Substitutions in a minibinder against bacterial Endonuclease III

The target is bacterial Endonuclease III: MPTKTRKATKRKAAPDVHHIIRVMTDLYGPFEEEPRLDAAHEITFTILSQHTSDTNSSRAYHLLMDKFGTLEAVAAGDVAEIEMAIAPGGLARIKAPRIKQVLSMILELNGSMDLSFLRELPLSDAKAWLRQLPGIGPKSAGIILSFALGMPAMAIDTHIHRVSKRLALIGPKVSADKAHDILEEAVEPDQVYPFHLAFITHGRQVCKSQRPLCGECVVGEECPSREEMMAPAKPTKASAKKAPGATAKGRTKKTARLPHSVAITE

The starting minibinder has this sequence: MNLLKKFGFKDDFEFEDFAYEVLFDEDGEIIVDEIKDEKWIKLFIFLIKYYIENGKDKYAIRDLKKIYDKLKELLQ

A model of the two together, with the target as the first chain:
């Protein structure tokens, strides 16, 4: 456990994460621990689910499996046909070649779509094995190992990241990537799966990005952020209805980097 | 000239990728209301409007229209 730093006077200590998991599981659970898909199908579904709605990803997955029948057939299939099948899911031009590439790599590296050998590896080795697949980052590897293989791998999405920061389970500047290791160390292995589901559910239903429903929060009395989150919004400056401003004088454009990934969402 | 290339995007495809990765969370919820920098909001409005008017992918246009409307609300 990291050493506590005591700088402010009116701080509230981070609550015990296992207590939070129990309380949230009592409200939102129980959570089924049976895998819905084996690991290779979960990998395929995870790629399809990236940056798109649940409806779009489910439709794309259904259409892909209806057209090809097996993942081996998808791996052998024409990328253009894969793209057509998953087009309604969004990002089909990226996802189609990625799915084919990943499934082909699984066959090349492992000889079959059966990835159950990953359960026999140390967790870090299983993560590294999955991370070599294109498009499989820390969150995706955690989801696959946890959901399909029952391993205690942490998967940090934006909901878990936000809730964990607000509960002070991770520091305010900790990135989602770094949060994987911190929370994996803090949460007992048999609690990682319920932690994931409880925190996602809580983030979607109560501890929302905008206007969290702290009055309905089952752990609100323990939350270090409750007072800040419930405070009245600071007054917005009255918008000045003046004409747009001065002619461009002294305009110095910050050197524009290409706007890419990792736009700061919070 | 192609406005997207002026802003460093190789083609429409690269802009689509950027837009999906930046403006949707991994669960597909539109997250533009989490963007705090008004400069970024105005830039997204500008580029998305260009893409809606000039782009060719009907599914990307479908999704970006929803984002555009939400971004415009943030500036009101």

All structures and outcomes here are computed predictions, not laboratory measurements.

What does D17K do in the binder's second helix, given that the starting design has no reliable placement from which to read D17's contacts? The variant ranks better and becomes the current lead. K17 lies against target L91 and I94, and lysine's long hydrocarbon stem probably suits these nonpolar residues better than a short, charged aspartate.

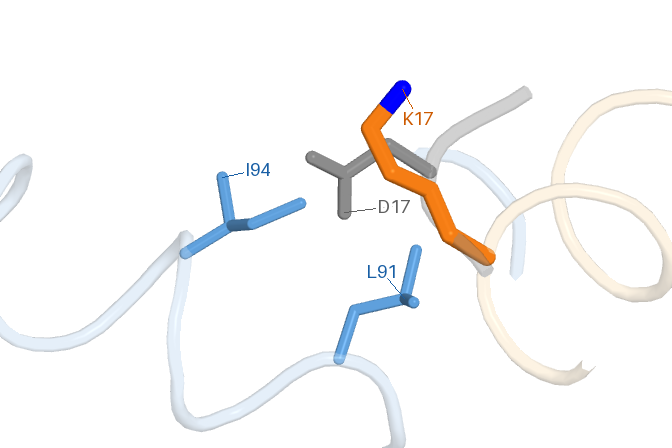
D17K is shown with the old side chain in gray, the new one in orange, and target L91 and I94 in blue. These views use one predicted model apiece and draw its polar contacts as dashes; the text goes by what most predictions agree on, which may be fewer bonds.

Binder Y20, on the same helix, rests on target G90 and L91. How does Y20E fare? It ranks worse than the current lead and is set aside. No dependable binding arrangement emerges, plausibly because a carboxylate cannot cover the glycine backbone and neighboring leucine as a flat ring does.

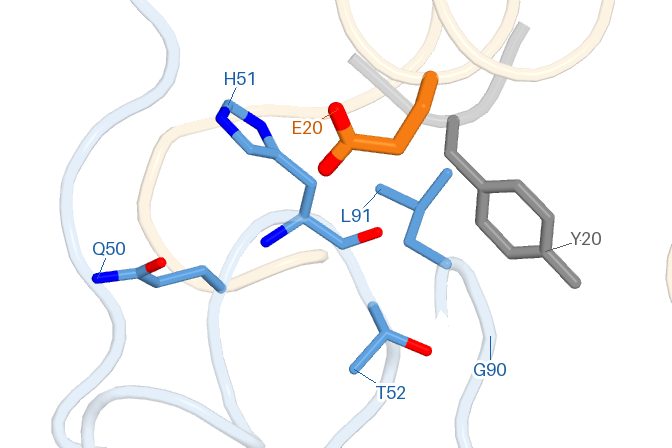
Y20E is overlaid on the earlier design's pose, near target H51, G90 and L91.

What happens when E21D shortens a second-helix residue that leans on target H51? The design ranks far worse, so E21 stays. The variant cannot be placed reliably. Since the charge is unchanged, the likely issue is reach, although aspartate's lower tendency to form helices may also matter.

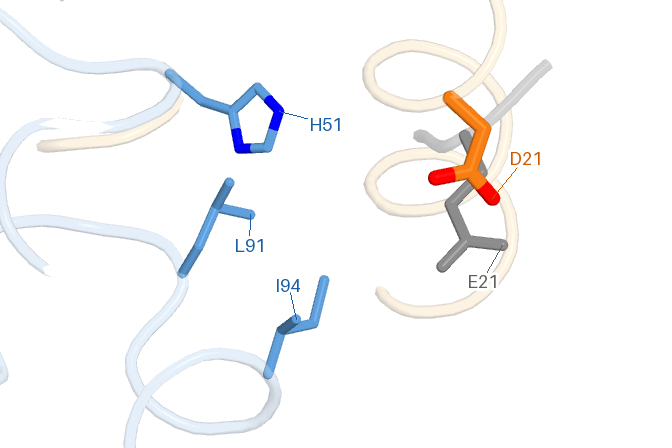
E21D appears with target H51, L91 and I94.

Binder F24, in a loop, contacts target H51, while binder Y59, in the fourth helix, sits against target A87 and P88. What comes of F24S+Y59R? The pair ranks far worse, and neither substitution is kept. The model finds no convincing complex. Replacing both aromatic rings with polar groups probably removes useful packing, but this variant cannot apportion the blame.

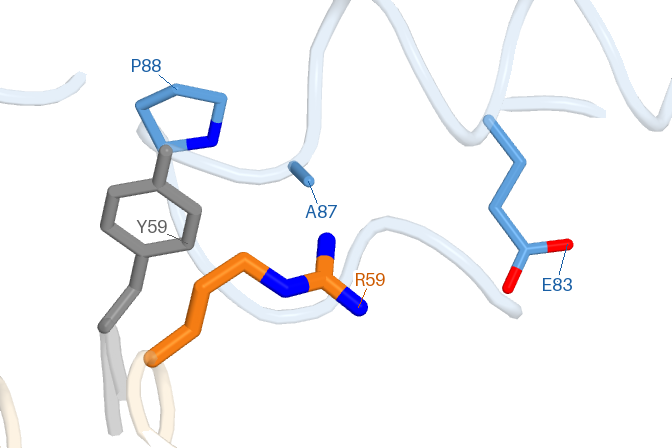
Y59R is laid onto the earlier design's pose, beside target E83, A87 and P88.

Binder D63, in the fourth helix, hydrogen-bonds to target N56. Where does D63Q rank? Far worse than the current lead, which keeps its aspartate. The binder's placement becomes uncertain. Glutamine can form hydrogen bonds too, so its extra length or missing charge may be responsible.

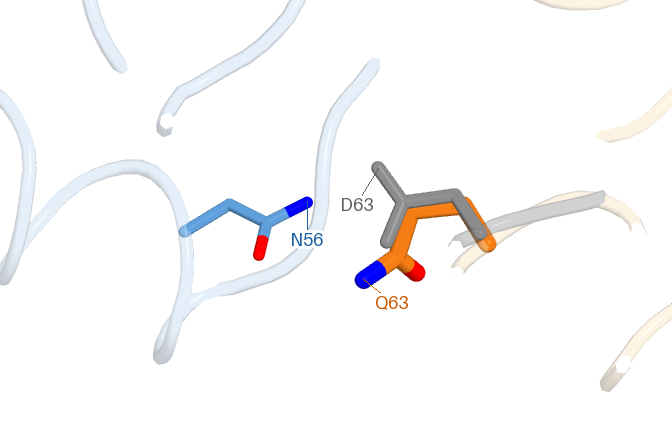
D63Q is superimposed on the earlier design's pose, with target N56.

Next door, binder R62 hydrogen-bonds to target N56 and the backbone of target P88, while lying near the like-charged target R59. What is the effect of R62P? The variant ranks far worse and is dropped. It has no trustworthy docked position. Proline removes the possible repulsion, but it cannot supply arginine's hydrogen bonds and probably distorts the fourth helix.

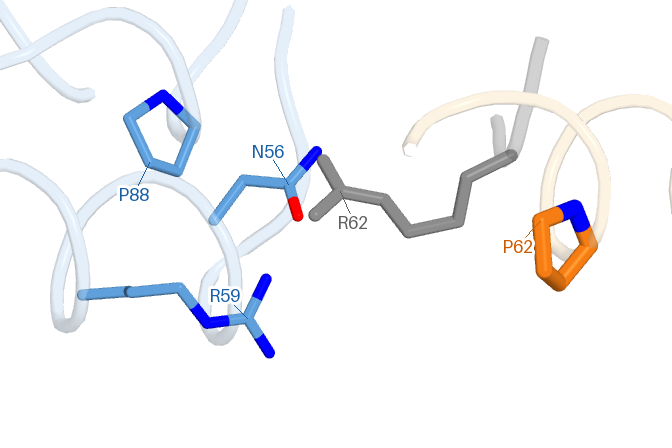
R62P is shown on the earlier design's pose, with target N56, R59 and P88.

How does D63N, which preserves size, compare with the aspartate that bonds to target N56? It also ranks far worse, and D63 remains. Again the complex is poorly defined. With both amides faring badly, length alone is an unlikely explanation, and the carboxylate itself seems important.

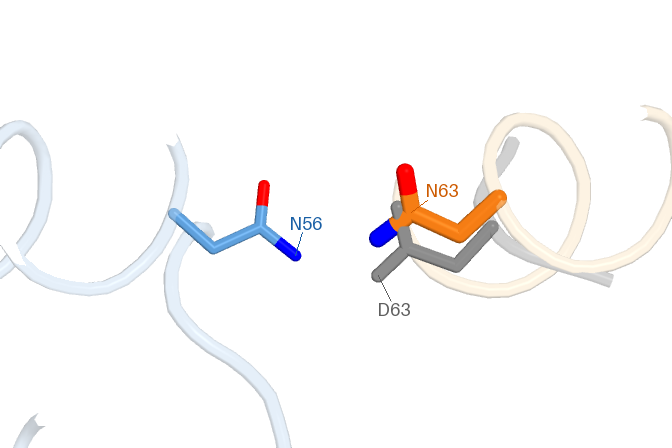
D63N is overlaid on the earlier design's pose, next to target N56.

What if F24I replaces the binder's loop phenylalanine, which lies against target H51? This ranks better and joins D17K in the current lead. The binder shifts, and I24 keeps the packing while adding a hydrogen bond from its backbone to H51. Binder E26 also gains a backbone-to-backbone hydrogen bond with that histidine. A smaller side chain that is still nonpolar may let the loop approach more closely.

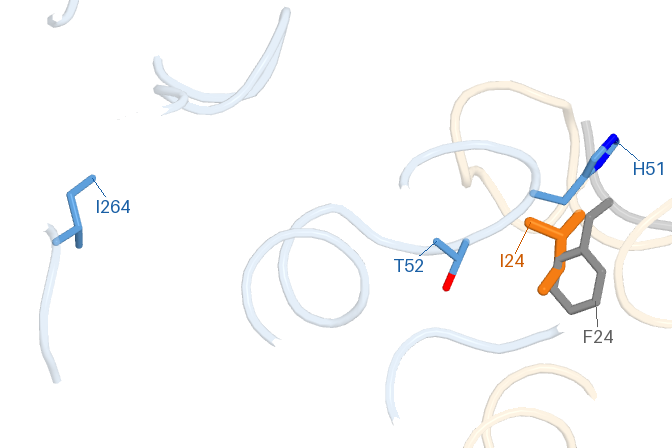
F24I is drawn with target H51, T52 and I264.

Binder F7, in the first helix, makes no consistent contact with the target. What does adding a hydroxyl through F7Y do? The variant ranks better, so Y7 is carried forward. The binder repositions, but Y7 only grazes target L258 and P259, and such faint contact does not readily explain the gain.

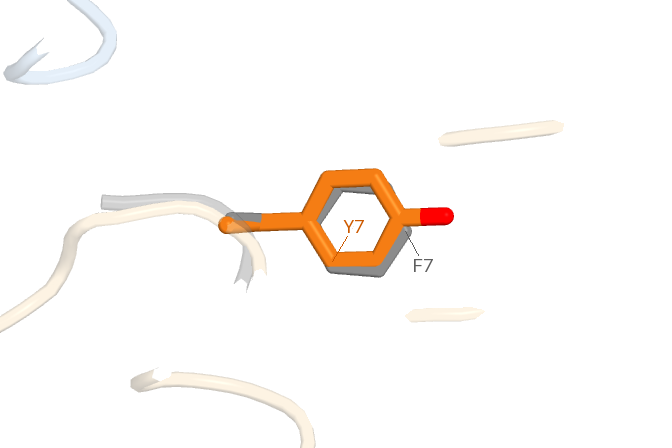
F7Y is shown with the old binder laid onto the new pose and no target residue near enough to draw.

Binder F13, in the second helix, nestles against target R93 and I94. How does the same exchange, F13Y, play out here? It ranks far worse, leaving the current lead unchanged. No reliable complex is predicted. The site may demand a close fit to phenylalanine, with no room or polar partner for a hydroxyl.

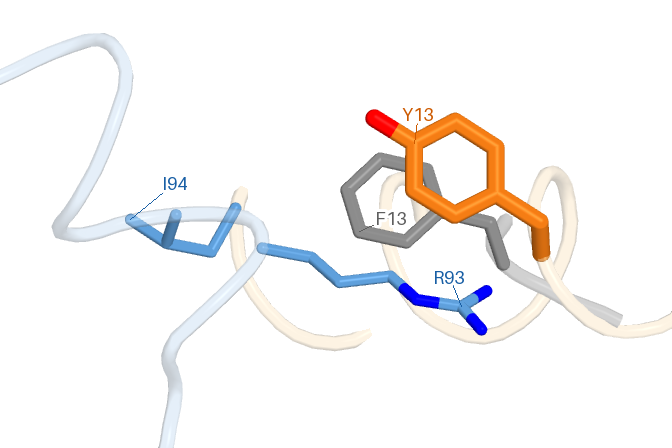
F13Y appears beside target R93 and I94.

What follows when Y59T takes the binder's ring away from target A87 and P88? The result ranks far worse, and Y59 is retained. T59 meets target G90 in a shifted pose, and binder R62 and D63 both lose their hydrogen bonds to target N56. R62 also leaves the like-charged target R59, evidently without enough benefit to compensate. The tyrosine may hold the fourth helix where its neighbors can bond.

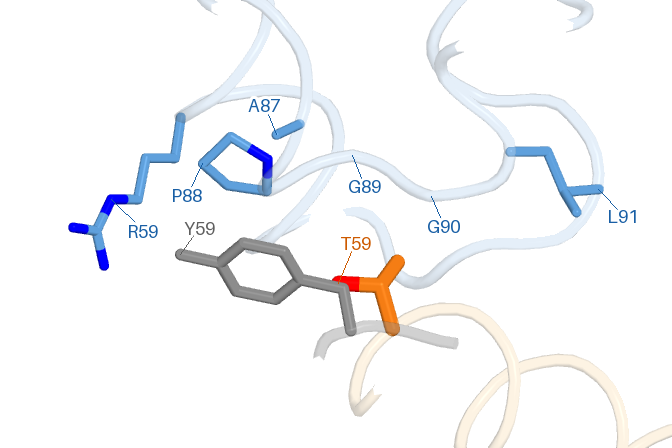
Y59T is shown with target residues including R59, A87, P88 and G90.

Binder F9, in the loop after the first helix, touches target L258. How does F9V compare? It ranks worse and is not adopted. The binder moves, V9 finds no lasting contact, and binder W40 loses its own packing against L258. Valine is probably too small to sustain this nonpolar cluster.

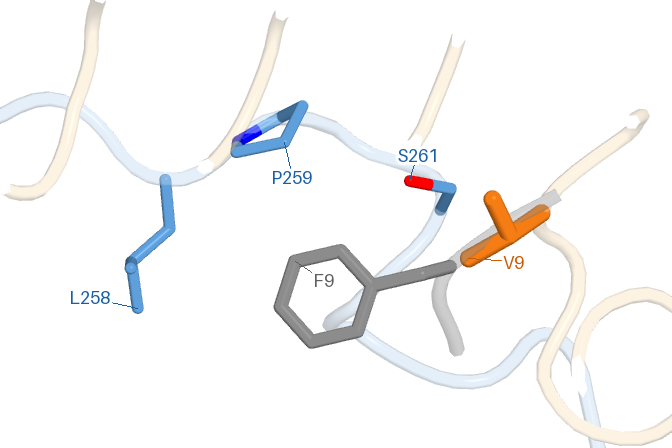
F9V is drawn with target L258, P259 and S261.

The binder's loop residue D27 forms a salt bridge with target K139. What does lengthening it through D27E do? The variant ranks about the same, so the current lead stands. In an altered pose, E27 keeps the salt bridge and presses against target D157, which is also negative. Added packing and repulsion may roughly cancel.

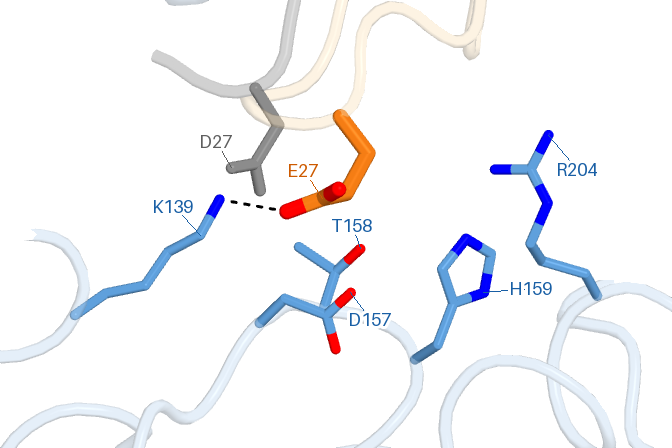
D27E appears among target K139, D157, T158, H159 and R204.

What about F13I, which puts a branched aliphatic group where the binder's ring meets target R93 and I94? This ranks far worse, and F13 stays. I13 still touches both residues, but the binder shifts: its E16 gains a salt bridge with target R93, while its R62 loses the hydrogen bond to target N56. Together with F13Y, this suggests that phenylalanine's particular shape helps set the binder's orientation.

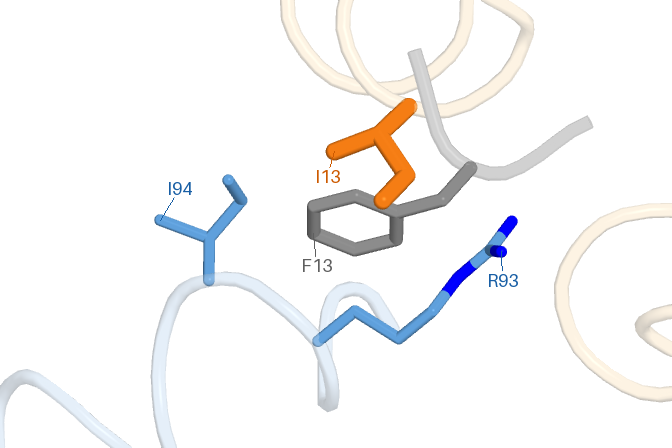
F13I is shown against target R93 and I94.

In the binder's loop, D25 only brushes target H51, and D27 pairs with target K139. How does D25S+D27E rank? Better, and both substitutions enter the current lead. The pose adjusts, and the S25 backbone hydrogen-bonds to H51, while E27 keeps the salt bridge and lies against target D157. Binder E29 and K36 gain hydrogen bonds to target H159 and Q210, respectively. Because D27E alone makes little difference, D25S seems to be needed, though it may work jointly with E27. Removing a charge from this acidic loop could help it settle.

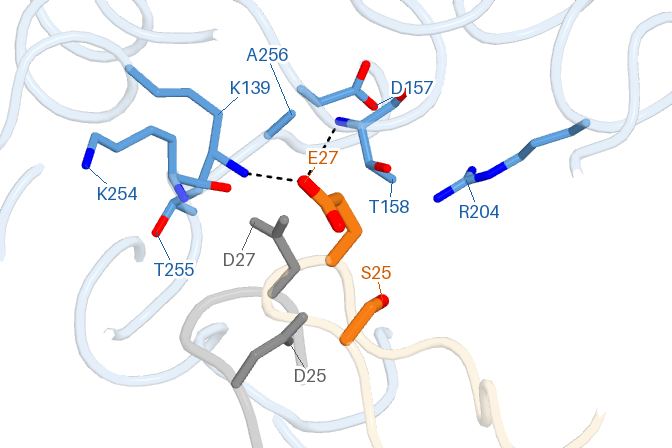
D25S+D27E is drawn with target residues including K139, D157, T158 and R204.

Binder F44, in the third helix, has no persistent target contact. What does F44L change? The ranking is essentially level, and the current lead keeps F44. Although the pose shifts, L44 does not engage the target either, which probably explains why this exchange of nonpolar residues matters little.

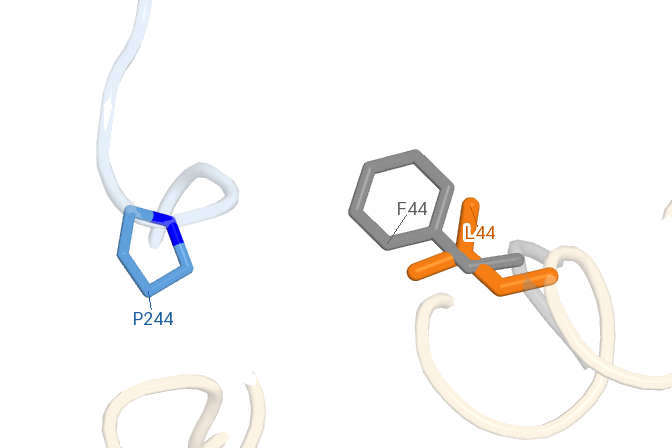
F44L is shown with target P244.

The best design overall carries F7Y+D17K+F24I+D25S+D27E, ranks far better than the start and has a confidently predicted interface. Its sequence is: MNLLKKYGFKDDFEFEKFAYEVLISEEGEIIVDEIKDEKWIKLFIFLIKYYIENGKDKYAIRDLKKIYDKLKELLQ

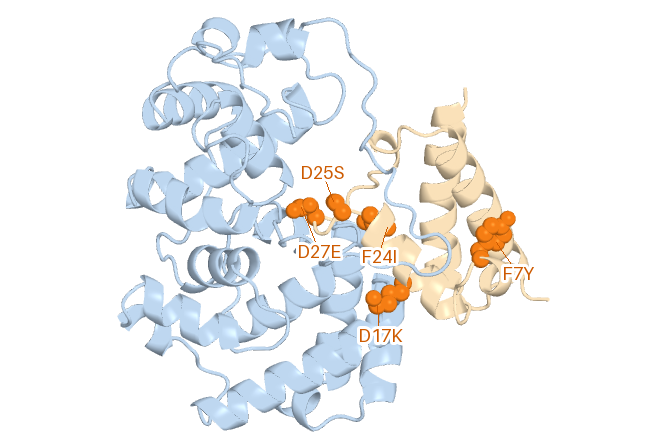
The whole final complex shows the target in pale blue, the binder in pale orange, and side chains that differ from the start as orange spheres.

The predictions favor a binder that covers the target's stretch from A87 to I94 with well-fitted side chains. On the binder, that means phenylalanine at 13 against target R93 and I94, lysine over aspartate at 17, tyrosine at 20 against target G90 and L91, and tyrosine at 59 against target A87 and P88. Alongside these, binder R62 and D63 supply hydrogen bonds to target N56.

Around target H51, the predictions favor glutamate at binder position 21, followed by a loop with I24 and S25, whose backbones bond to the histidine along with those of Y20 and E26. Acidic side chains farther along suit the target's basic residues: binder E26 and E27 pair with target K139, and binder E29 with target R204. Either acid appears acceptable at 27. Tyrosine is preferred at binder position 7 and phenylalanine at 9, although neither makes a steady contact in the final complex, and position 44 tolerates leucine.

The changes to avoid, by these predictions, are trading the binder's rings at 9, 13, 20 or 59 for smaller or charged groups, adding a hydroxyl at 13, shortening E21, putting proline at 62 and replacing the carboxylate at 63 with an amide. At positions 13, 21 and 63, even a close chemical relative ranks far worse.